# Nanobody design against an asparaginase/glutaminase domain protein

The surface covered by the starting nanobody is largely helical, with hydrophobic side chains lying beside polar and positively charged ones, and with loops and a strand at its edges. It belongs to an asparaginase/glutaminase C-terminal domain-containing protein from a Chloroflexota bacterium, and the sequence shown may be one domain of that protein. All structures and binding outcomes here are computed predictions, not measurements.

Target sequence: MSNHDTLPRVDIVYAYGGSDRLLIDAVRENRSDGMVMSGFGSGTFPPIMLEAGSDSIKEGMAVVLASRSTAGRIVSTPKTSKLGFVVADNLHPQKARILLMLSLTLTSDVVVIQEFFDEF

Starting nanobody: QVQLAETGGGLVQPGGARTLSCAASESVLSFNLMGWYRQAPGKPRELVAEIADTGSTEYGDSLKGRFTISRDNAANTVNLQMNNLAPEDTALYYCNALRIARGELHEYWGQGTQVTVSS

The two are predicted to dock like this:
């Protein structure tokens, strides 16, 4: 059982036209326990967001890629896999956030976290 | 056991408005996420709107601006205001709640309330 009195903090950052990295960097600097990055409806992300997310992962943050669209799937790529992102498949961002909050009460291991998302 | 009860459905004319209400048997503040889904015949269930424990709201595609979700803590309800309704909004509308408790994820659904927009 987790020793936390409260659930881990997980923030969501949404992609939009002209996305920059300011919000992702702010989440990282605020020391959130995890982050969900919500991509375009097609399941894609601006490269600058992936770069910022990768920096967060390097500092020990769990980062999940999700999509708002039921028609879009987040597809693992060689780049995202090598960078350590968790993919939420077709879970929309708020459900992905809640699942990540629970996952972080149980483990910090990205491989195990990905298994939780694969089974949900 | 948690129960969710939807009210406010019924028949409405195109262009009309309607408010759906979801009453919970426990405090609405005890859930990490509450929201509304809908399912039209022959279609998958889809997100309409949701409100998180943070107060953040999200909406299904093209519904923001016409639909508004809010949490009424005093009434212990989560409400969906629907404006400018069209026949394509005809569906069974379900309340949904999600909660982390005792190291587990719990999901609850209401029975649904029918909204029918006739032309």

Residues are numbered sequentially along each chain, without an antibody numbering scheme. Mutations are always in the binder. Each variant is made from the baseline, the best design so far, and compared with it.

1. What does Glu58Phe do in CDR2, where the glutamate hydrogen-bonds to the target's Tyr14 and rests against it? The modelled interaction gets stronger, and this variant becomes the baseline. The new ring packs against target residues Arg68, Thr70, His92, Pro93 and Gln94. Elsewhere, binder Ser56 gains a hydrogen bond to the target's Gln94, and binder Asp61 bonds to the target's Ser69 and Thr70 backbone. Broad aromatic packing and these bonds seem to outweigh the losses, which include the salt bridge from binder Glu107 to target Lys95.

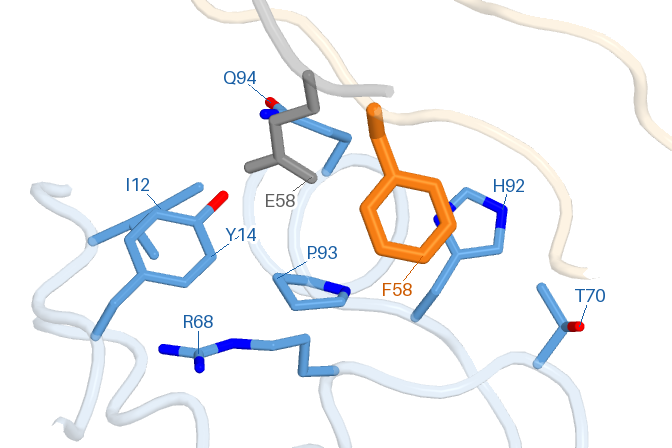
Glu58Phe beside target Tyr14, Arg68, Thr70, His92, Pro93 and Gln94, with the old side chain gray, the new one orange and target residues blue. Only one of the repeated predictions is pictured each time, with dashes for its possible hydrogen bonds; the text goes by what most predictions agree on, which may be fewer bonds.

2. In CDR3, Glu104 only grazes the target's Leu102, while Leu105 lies against the target's Phe120. How does Glu104Lys+Leu105Ile fare? Computed binding goes up, and both mutations are carried forward. Lys104 remains at the fringe, but Ile105 reaches target Ile98, Leu99 and Leu102 as well as Phe120. Isoleucine branches closer to the backbone than leucine and may fit this hydrophobic patch better, although the pair alone cannot show which mutation is responsible.

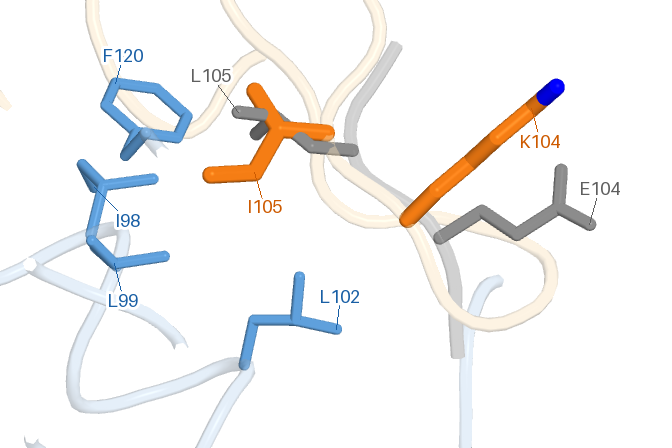
Glu104Lys+Leu105Ile with target Ile98, Leu99, Leu102 and Phe120.

3. Gly103 of CDR3 makes only glancing contact with the target's Leu102. What follows from Gly103Leu? Computed binding stays about the same, so glycine remains. The leucine packs on target Leu106, and binder Phe58 regains a contact with target Arg68 that the previous variant had lost. Any benefit may be offset by giving up glycine's backbone freedom. An added contact need not improve a design.

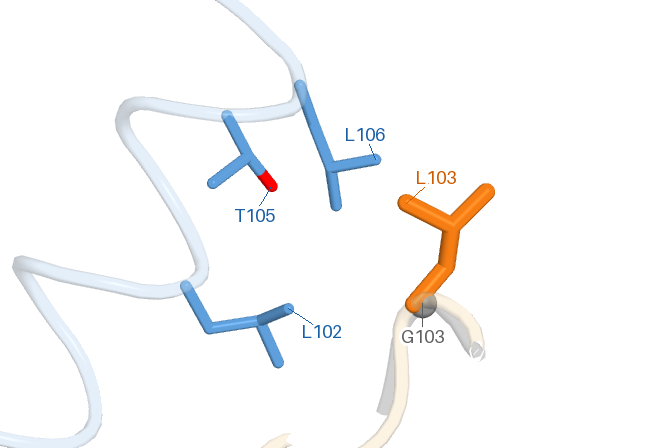
Gly103Leu near target Leu102, Thr105 and Leu106.

4. What happens with Ile105Asn, at the CDR3 residue that sits against target Ile98, Leu99, Leu102 and Phe120? The modelled interaction gets much weaker, and Ile105 stays. The variant cannot be placed on the target with confidence. Asparagine is not far from isoleucine in size, but its amide needs hydrogen-bond partners, and these nonpolar side chains offer none, which probably explains the loss.

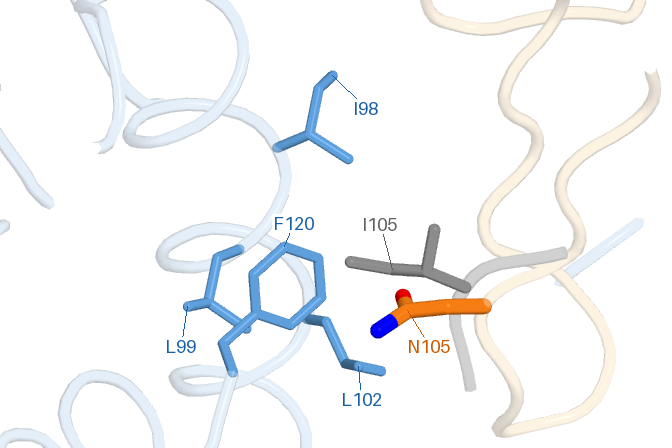
Ile105Asn, laid onto the baseline pose, with target Ile98, Leu99, Leu102 and Phe120.

5. How does CDR1 respond to Asn32Ile+Leu33Tyr? Asn32 lightly brushes target Asn3, Leu7, Arg97, Ile98 and Met101, while Leu33 packs against target Gln94 and Ile98. Computed binding falls sharply, and the pair is dropped. No reliable binding arrangement emerges. A tyrosine ring may be too large for the space leucine occupies, but the isoleucine could also be at fault.

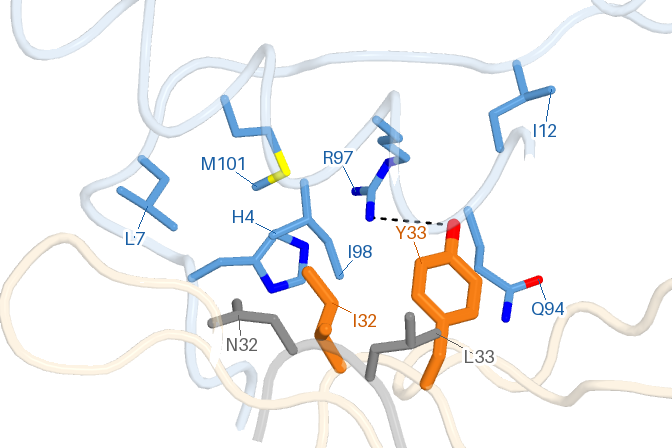
Asn32Ile+Leu33Tyr with target Leu7, Gln94, Arg97, Ile98 and Met101.

6. Asp53 in CDR2 forms a salt bridge with the target's Arg97, and Arg99 in CDR3 just reaches the target's Asn3. What is the effect of Asp53Tyr+Arg99Gly? The result is a far weaker modelled interaction, leaving the baseline unchanged. The binder's placement becomes uncertain. Tyrosine cannot supply the negative charge that pairs with the arginine, and glycine may loosen CDR3, so either mutation could be responsible.

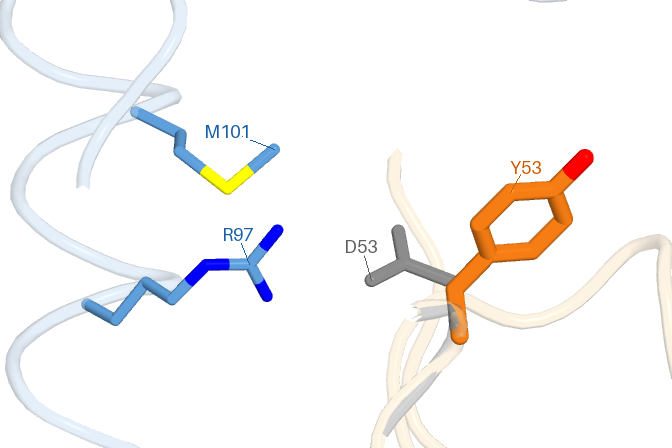
Asp53Tyr, laid onto the baseline pose, near target Arg97 and Met101.

7. Ser56Tyr+Phe58Ser exchanges the places of a serine and an aromatic ring in CDR2. With Ser56 hydrogen-bonded to target Gln94, and Phe58 covering target Thr70, His92, Pro93 and Gln94, what does the exchange do? Computed binding goes down steeply, and neither mutation is kept. Both new residues merely skim the target's Gln94. The hydrogen bond and the ring's packing disappear together, suggesting that a ring at 56 cannot stand in for one at 58.

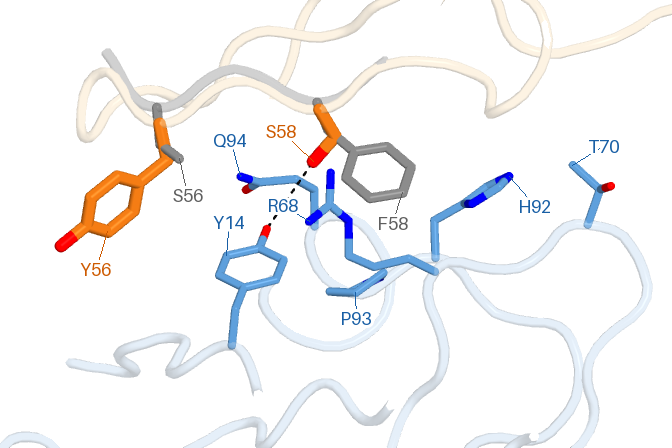
Ser56Tyr+Phe58Ser with target Tyr14, Arg68, Thr70, His92, Pro93 and Gln94.

8. Glu50 of CDR2 hydrogen-bonds to the target's His92 and packs against both that histidine and the target's Gln94. What comes of shortening it by one carbon, as Glu50Asp? The modelled interaction gets stronger, making this the new baseline. Asp50 keeps those contacts and adds a hydrogen bond to target Gln94. Binder Ser56 now bonds to that glutamine through its backbone, and binder Leu33 picks up target Lys95. The shorter side chain probably holds its carboxylate where both polar partners can reach it.

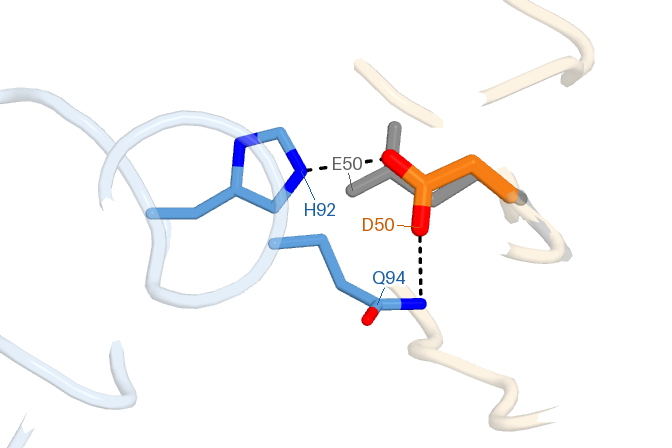
Glu50Asp with target His92 and Gln94.

9. What does Ile105Leu do, restoring the starting residue where isoleucine touches target Ile98, Leu99, Leu102 and Phe120? Computed binding goes down, so isoleucine is retained. Leucine holds on to the target's Phe120 but loses the helical residues. Since the two amino acids are isomers, the difference most likely comes from shape. This also supports a real contribution from Leu105Ile in variant 2.

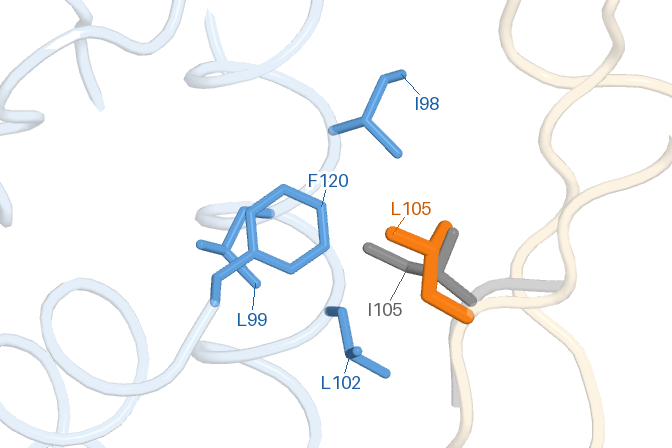
Ile105Leu against target Ile98, Leu99, Leu102 and Phe120.

10. The binder's Arg102, in CDR3, has no consistent contact with the target. How does Arg102Lys compare? The modelled interaction is essentially unchanged, and the baseline keeps its arginine. Lysine finds no steady partner either. Exchanging one long, positive side chain for another away from the contact surface probably alters little that the target encounters.

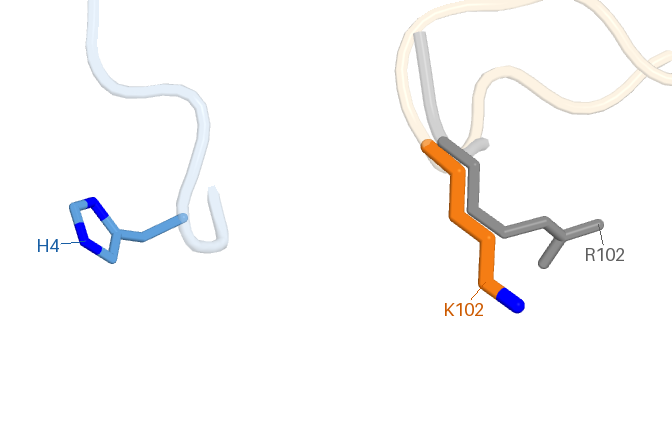
Arg102Lys with target His4.

11. Asp50 hydrogen-bonds to and packs against target His92 and Gln94. Where does Asp50Ser leave the design? Computed binding drops a long way, and Asp50 stays. There is no longer a dependable model of the complex. Serine can form hydrogen bonds, but it is shorter and uncharged, and its hydroxyl probably cannot span partners that a carboxylate can. Polarity alone appears insufficient here.

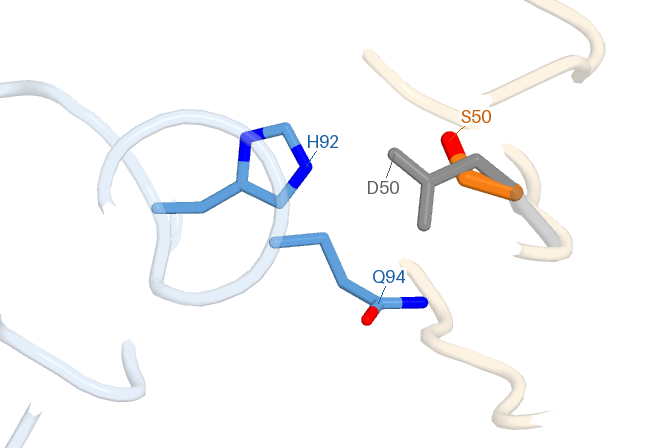
Asp50Ser, laid onto the baseline pose, with target His92 and Gln94.

12. What about Asp50Arg+Leu98Met, which replaces the acid bonded to target His92 and Gln94 along with the CDR3 leucine that rests on target Lys95? The modelled interaction becomes much weaker, and the variant is set aside. Its position on the target is unresolved. Arginine brings bulk and positive charge close to the target's Lys95, a plausible cause, though the methionine's effect cannot be separated from it.

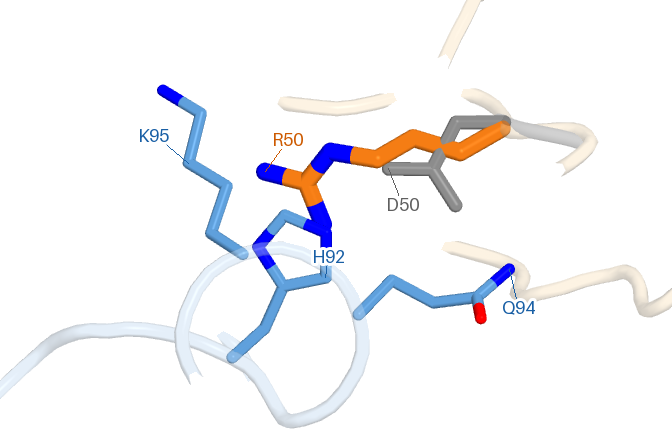
Asp50Arg, laid onto the baseline pose, near target His92, Gln94 and Lys95.

13. Leu33 of CDR1 packs against target Gln94, Lys95 and Ile98. What does its isomer do there, in Leu33Ile? Computed binding goes down sharply, so Leu33 remains. Yet isoleucine touches the same target residues, and binder Asn32 even gains packing on target Ile98. The contacts do not explain this result. Branching near the backbone may strain the loop or spoil the fit, so the isoleucine that suits position 105 is no general improvement on leucine.

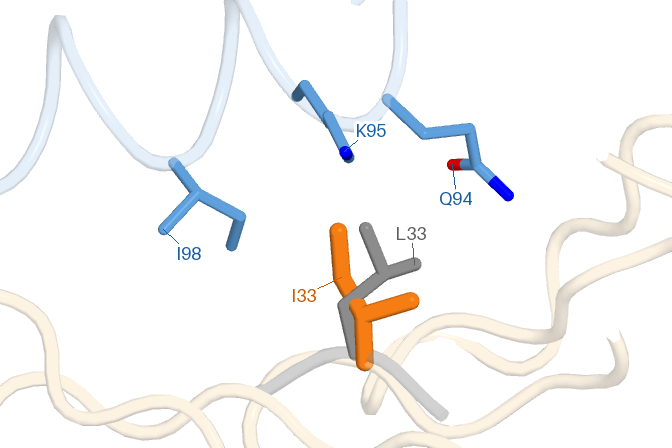
Leu33Ile with target Gln94, Lys95 and Ile98.

14. How does Asp50Tyr+Thr57Lys turn out in CDR2, where Asp50 bonds to target His92 and Gln94, and Thr57 lies at the edge of that glutamine? A much weaker modelled interaction results, and both mutations are discarded. No convincing complex is predicted. Replacing a compact acid with a large ring probably removes hydrogen bonds and crowds the site, although the lysine may contribute too.

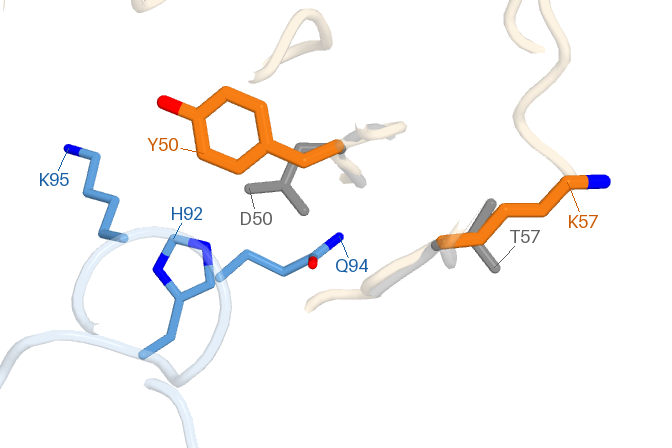
Asp50Tyr+Thr57Lys, laid onto the baseline pose, with target His92, Gln94 and Lys95.

15. And Asp50Phe by itself, in place of the carboxylate that engages target His92 and Gln94? Computed binding falls far below that of the baseline, which stays as it is. The binder again lacks a well-defined pose. Here a ring at 50 is enough to cause the loss. Together with the serine result and the tolerance of glutamate, this suggests that the site needs an acid, preferably the shorter one.

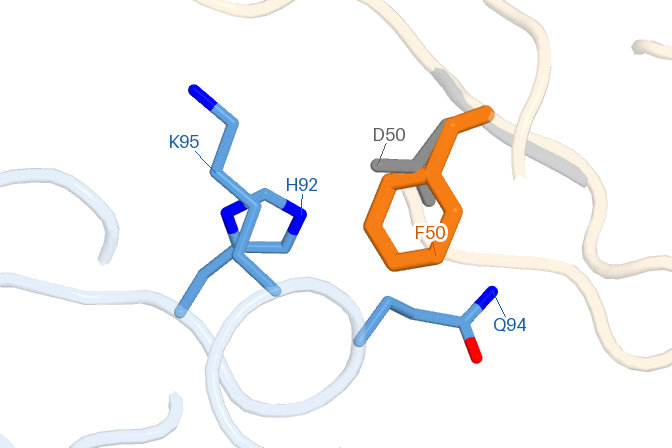
Asp50Phe, laid onto the baseline pose, with target His92, Gln94 and Lys95.

16. What happens when Leu33Glu puts an acid where leucine contacts target Gln94, Lys95 and Ile98? The modelled interaction weakens greatly, and leucine is kept. No trustworthy pose is found. Although a lysine is nearby, leucine probably packs on the hydrocarbon parts of these side chains, where a carboxylate would be costly to bury. The isoleucine result suggests that this position depends on shape as well as hydrophobicity.

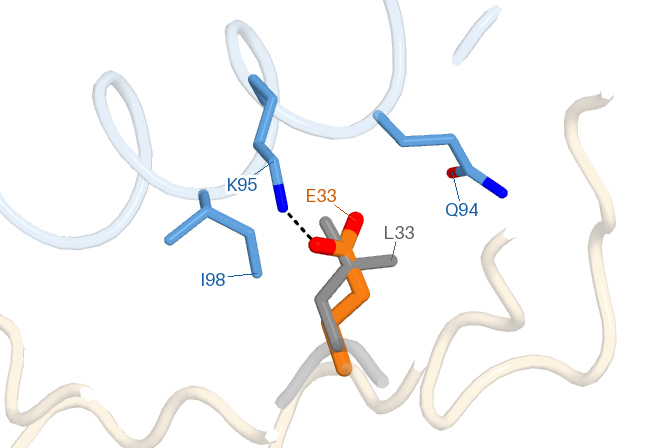
Leu33Glu beside target Gln94, Lys95 and Ile98.

17. Lys104 in CDR3 only grazes the target's Leu102. What does returning to the starting residue, Lys104Glu, do? Computed binding goes down by a large margin, so Lys104 stays. Glutamate makes the same faint contact, while binder Asp50 loses its hydrogen bond to target Gln94. The local contacts do not account for so large an effect. Longer-range electrostatics or a shift in the loop may be involved, and both mutations of variant 2 now appear to matter.

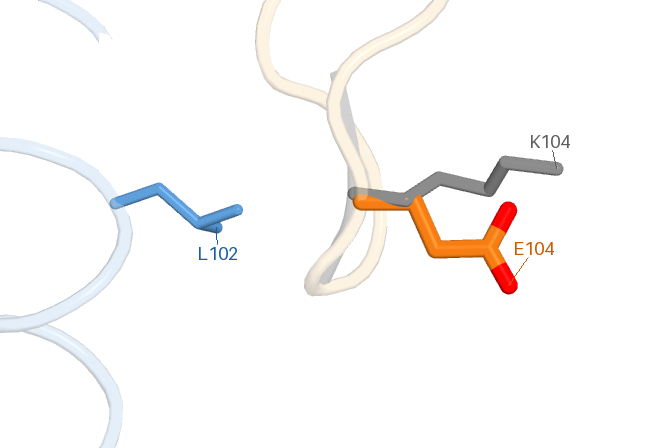
Lys104Glu near target Leu102.

18. Asn32 of CDR1 makes light contact with target Leu7, Arg97, Ile98 and Met101. How does the smaller residue of Asn32Ser perform? The modelled interaction gets weaker, and asparagine is retained. Serine packs on target Ile98, but binder Leu33 loses target Lys95 and binder Asp50 loses its hydrogen bond to target Gln94. Asn32 may therefore help to position the interface more than to bind directly.

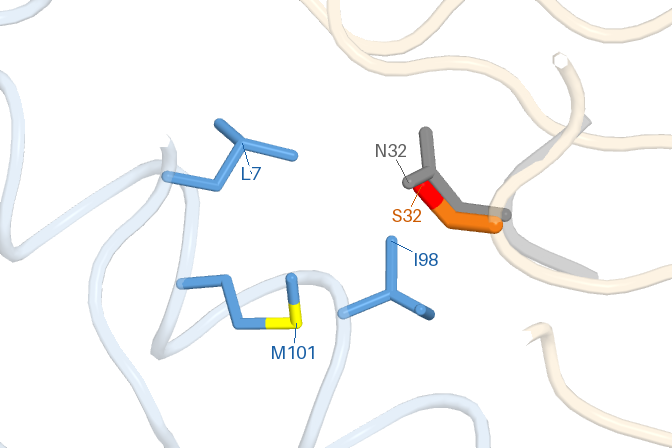
Asn32Ser with target Leu7, Ile98 and Met101.

19. What does Asp53Glu do, lengthening the CDR2 acid that pairs with the target's Arg97? Computed binding holds roughly level, and the baseline keeps Asp53. Glutamate forms the same salt bridge. A long, flexible arginine can probably adjust to either acid, whereas the length of the acid did matter at position 50.

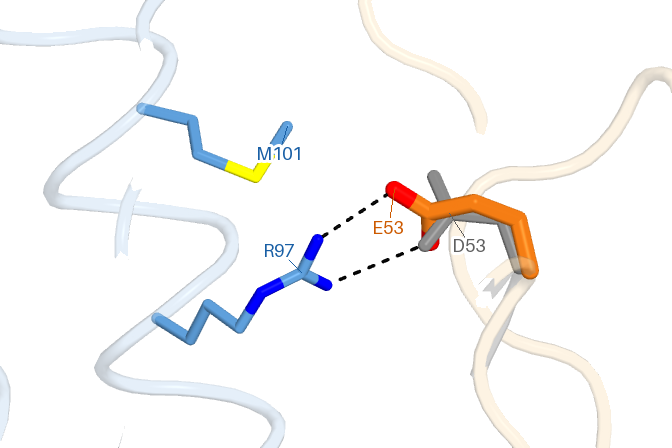
Asp53Glu with target Arg97 and Met101.

The best design overall is variant 8, which carries Glu50Asp+Glu58Phe+Glu104Lys+Leu105Ile. Its computed binding is far stronger than that of the starting nanobody, and its interface is predicted with confidence.

Final nanobody: QVQLAETGGGLVQPGGARTLSCAASESVLSFNLMGWYRQAPGKPRELVADIADTGSTFYGDSLKGRFTISRDNAANTVNLQMNNLAPEDTALYYCNALRIARGKIHEYWGQGTQVTVSS

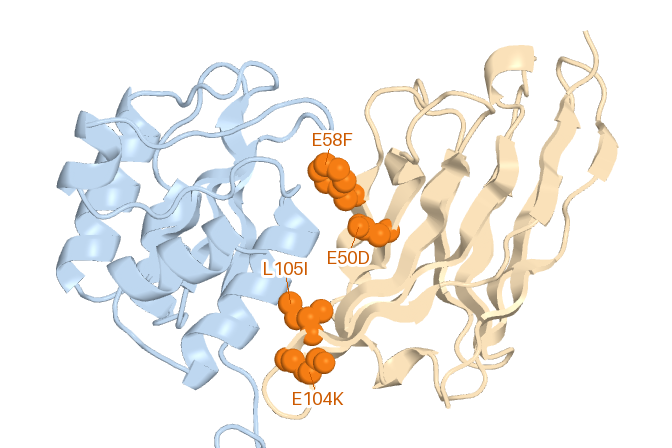
The final complex, with the target pale blue, the binder pale orange and the side chains that differ from the start shown as orange spheres.

For this target, the predictions favor a binder that combines precise polar contacts with well-fitted hydrophobic ones. The polar centre is a short acid, Asp50, hydrogen-bonded to the target's His92 and Gln94. Beside it, the ring of binder Phe58 covers target Tyr14, Arg68, Thr70 and His92 through Gln94. Either aspartate or glutamate at binder position 53 can pair with target Arg97.

Along the target's helical surface, the models prefer leucine at binder position 33, against Gln94, Lys95 and Ile98, and isoleucine at 105, against Ile98, Leu99, Leu102 and Phe120. Binder Ile100 also packs on target Leu7, Ile98, Met101 and Leu102, and framework residues Tyr37, Leu47 and Asp61 add contacts, though none of these was varied. At the binder's margins, Lys104 is favored over glutamate and Asn32 over serine, despite how little they touch.

The predictions argue against losing the acid at 50, trading away the ring at 58, putting an acid at 33 or an amide at 105, and treating leucine and isoleucine as interchangeable. Lysine at binder position 102 and leucine at 103 are tolerated but bring no computed gain.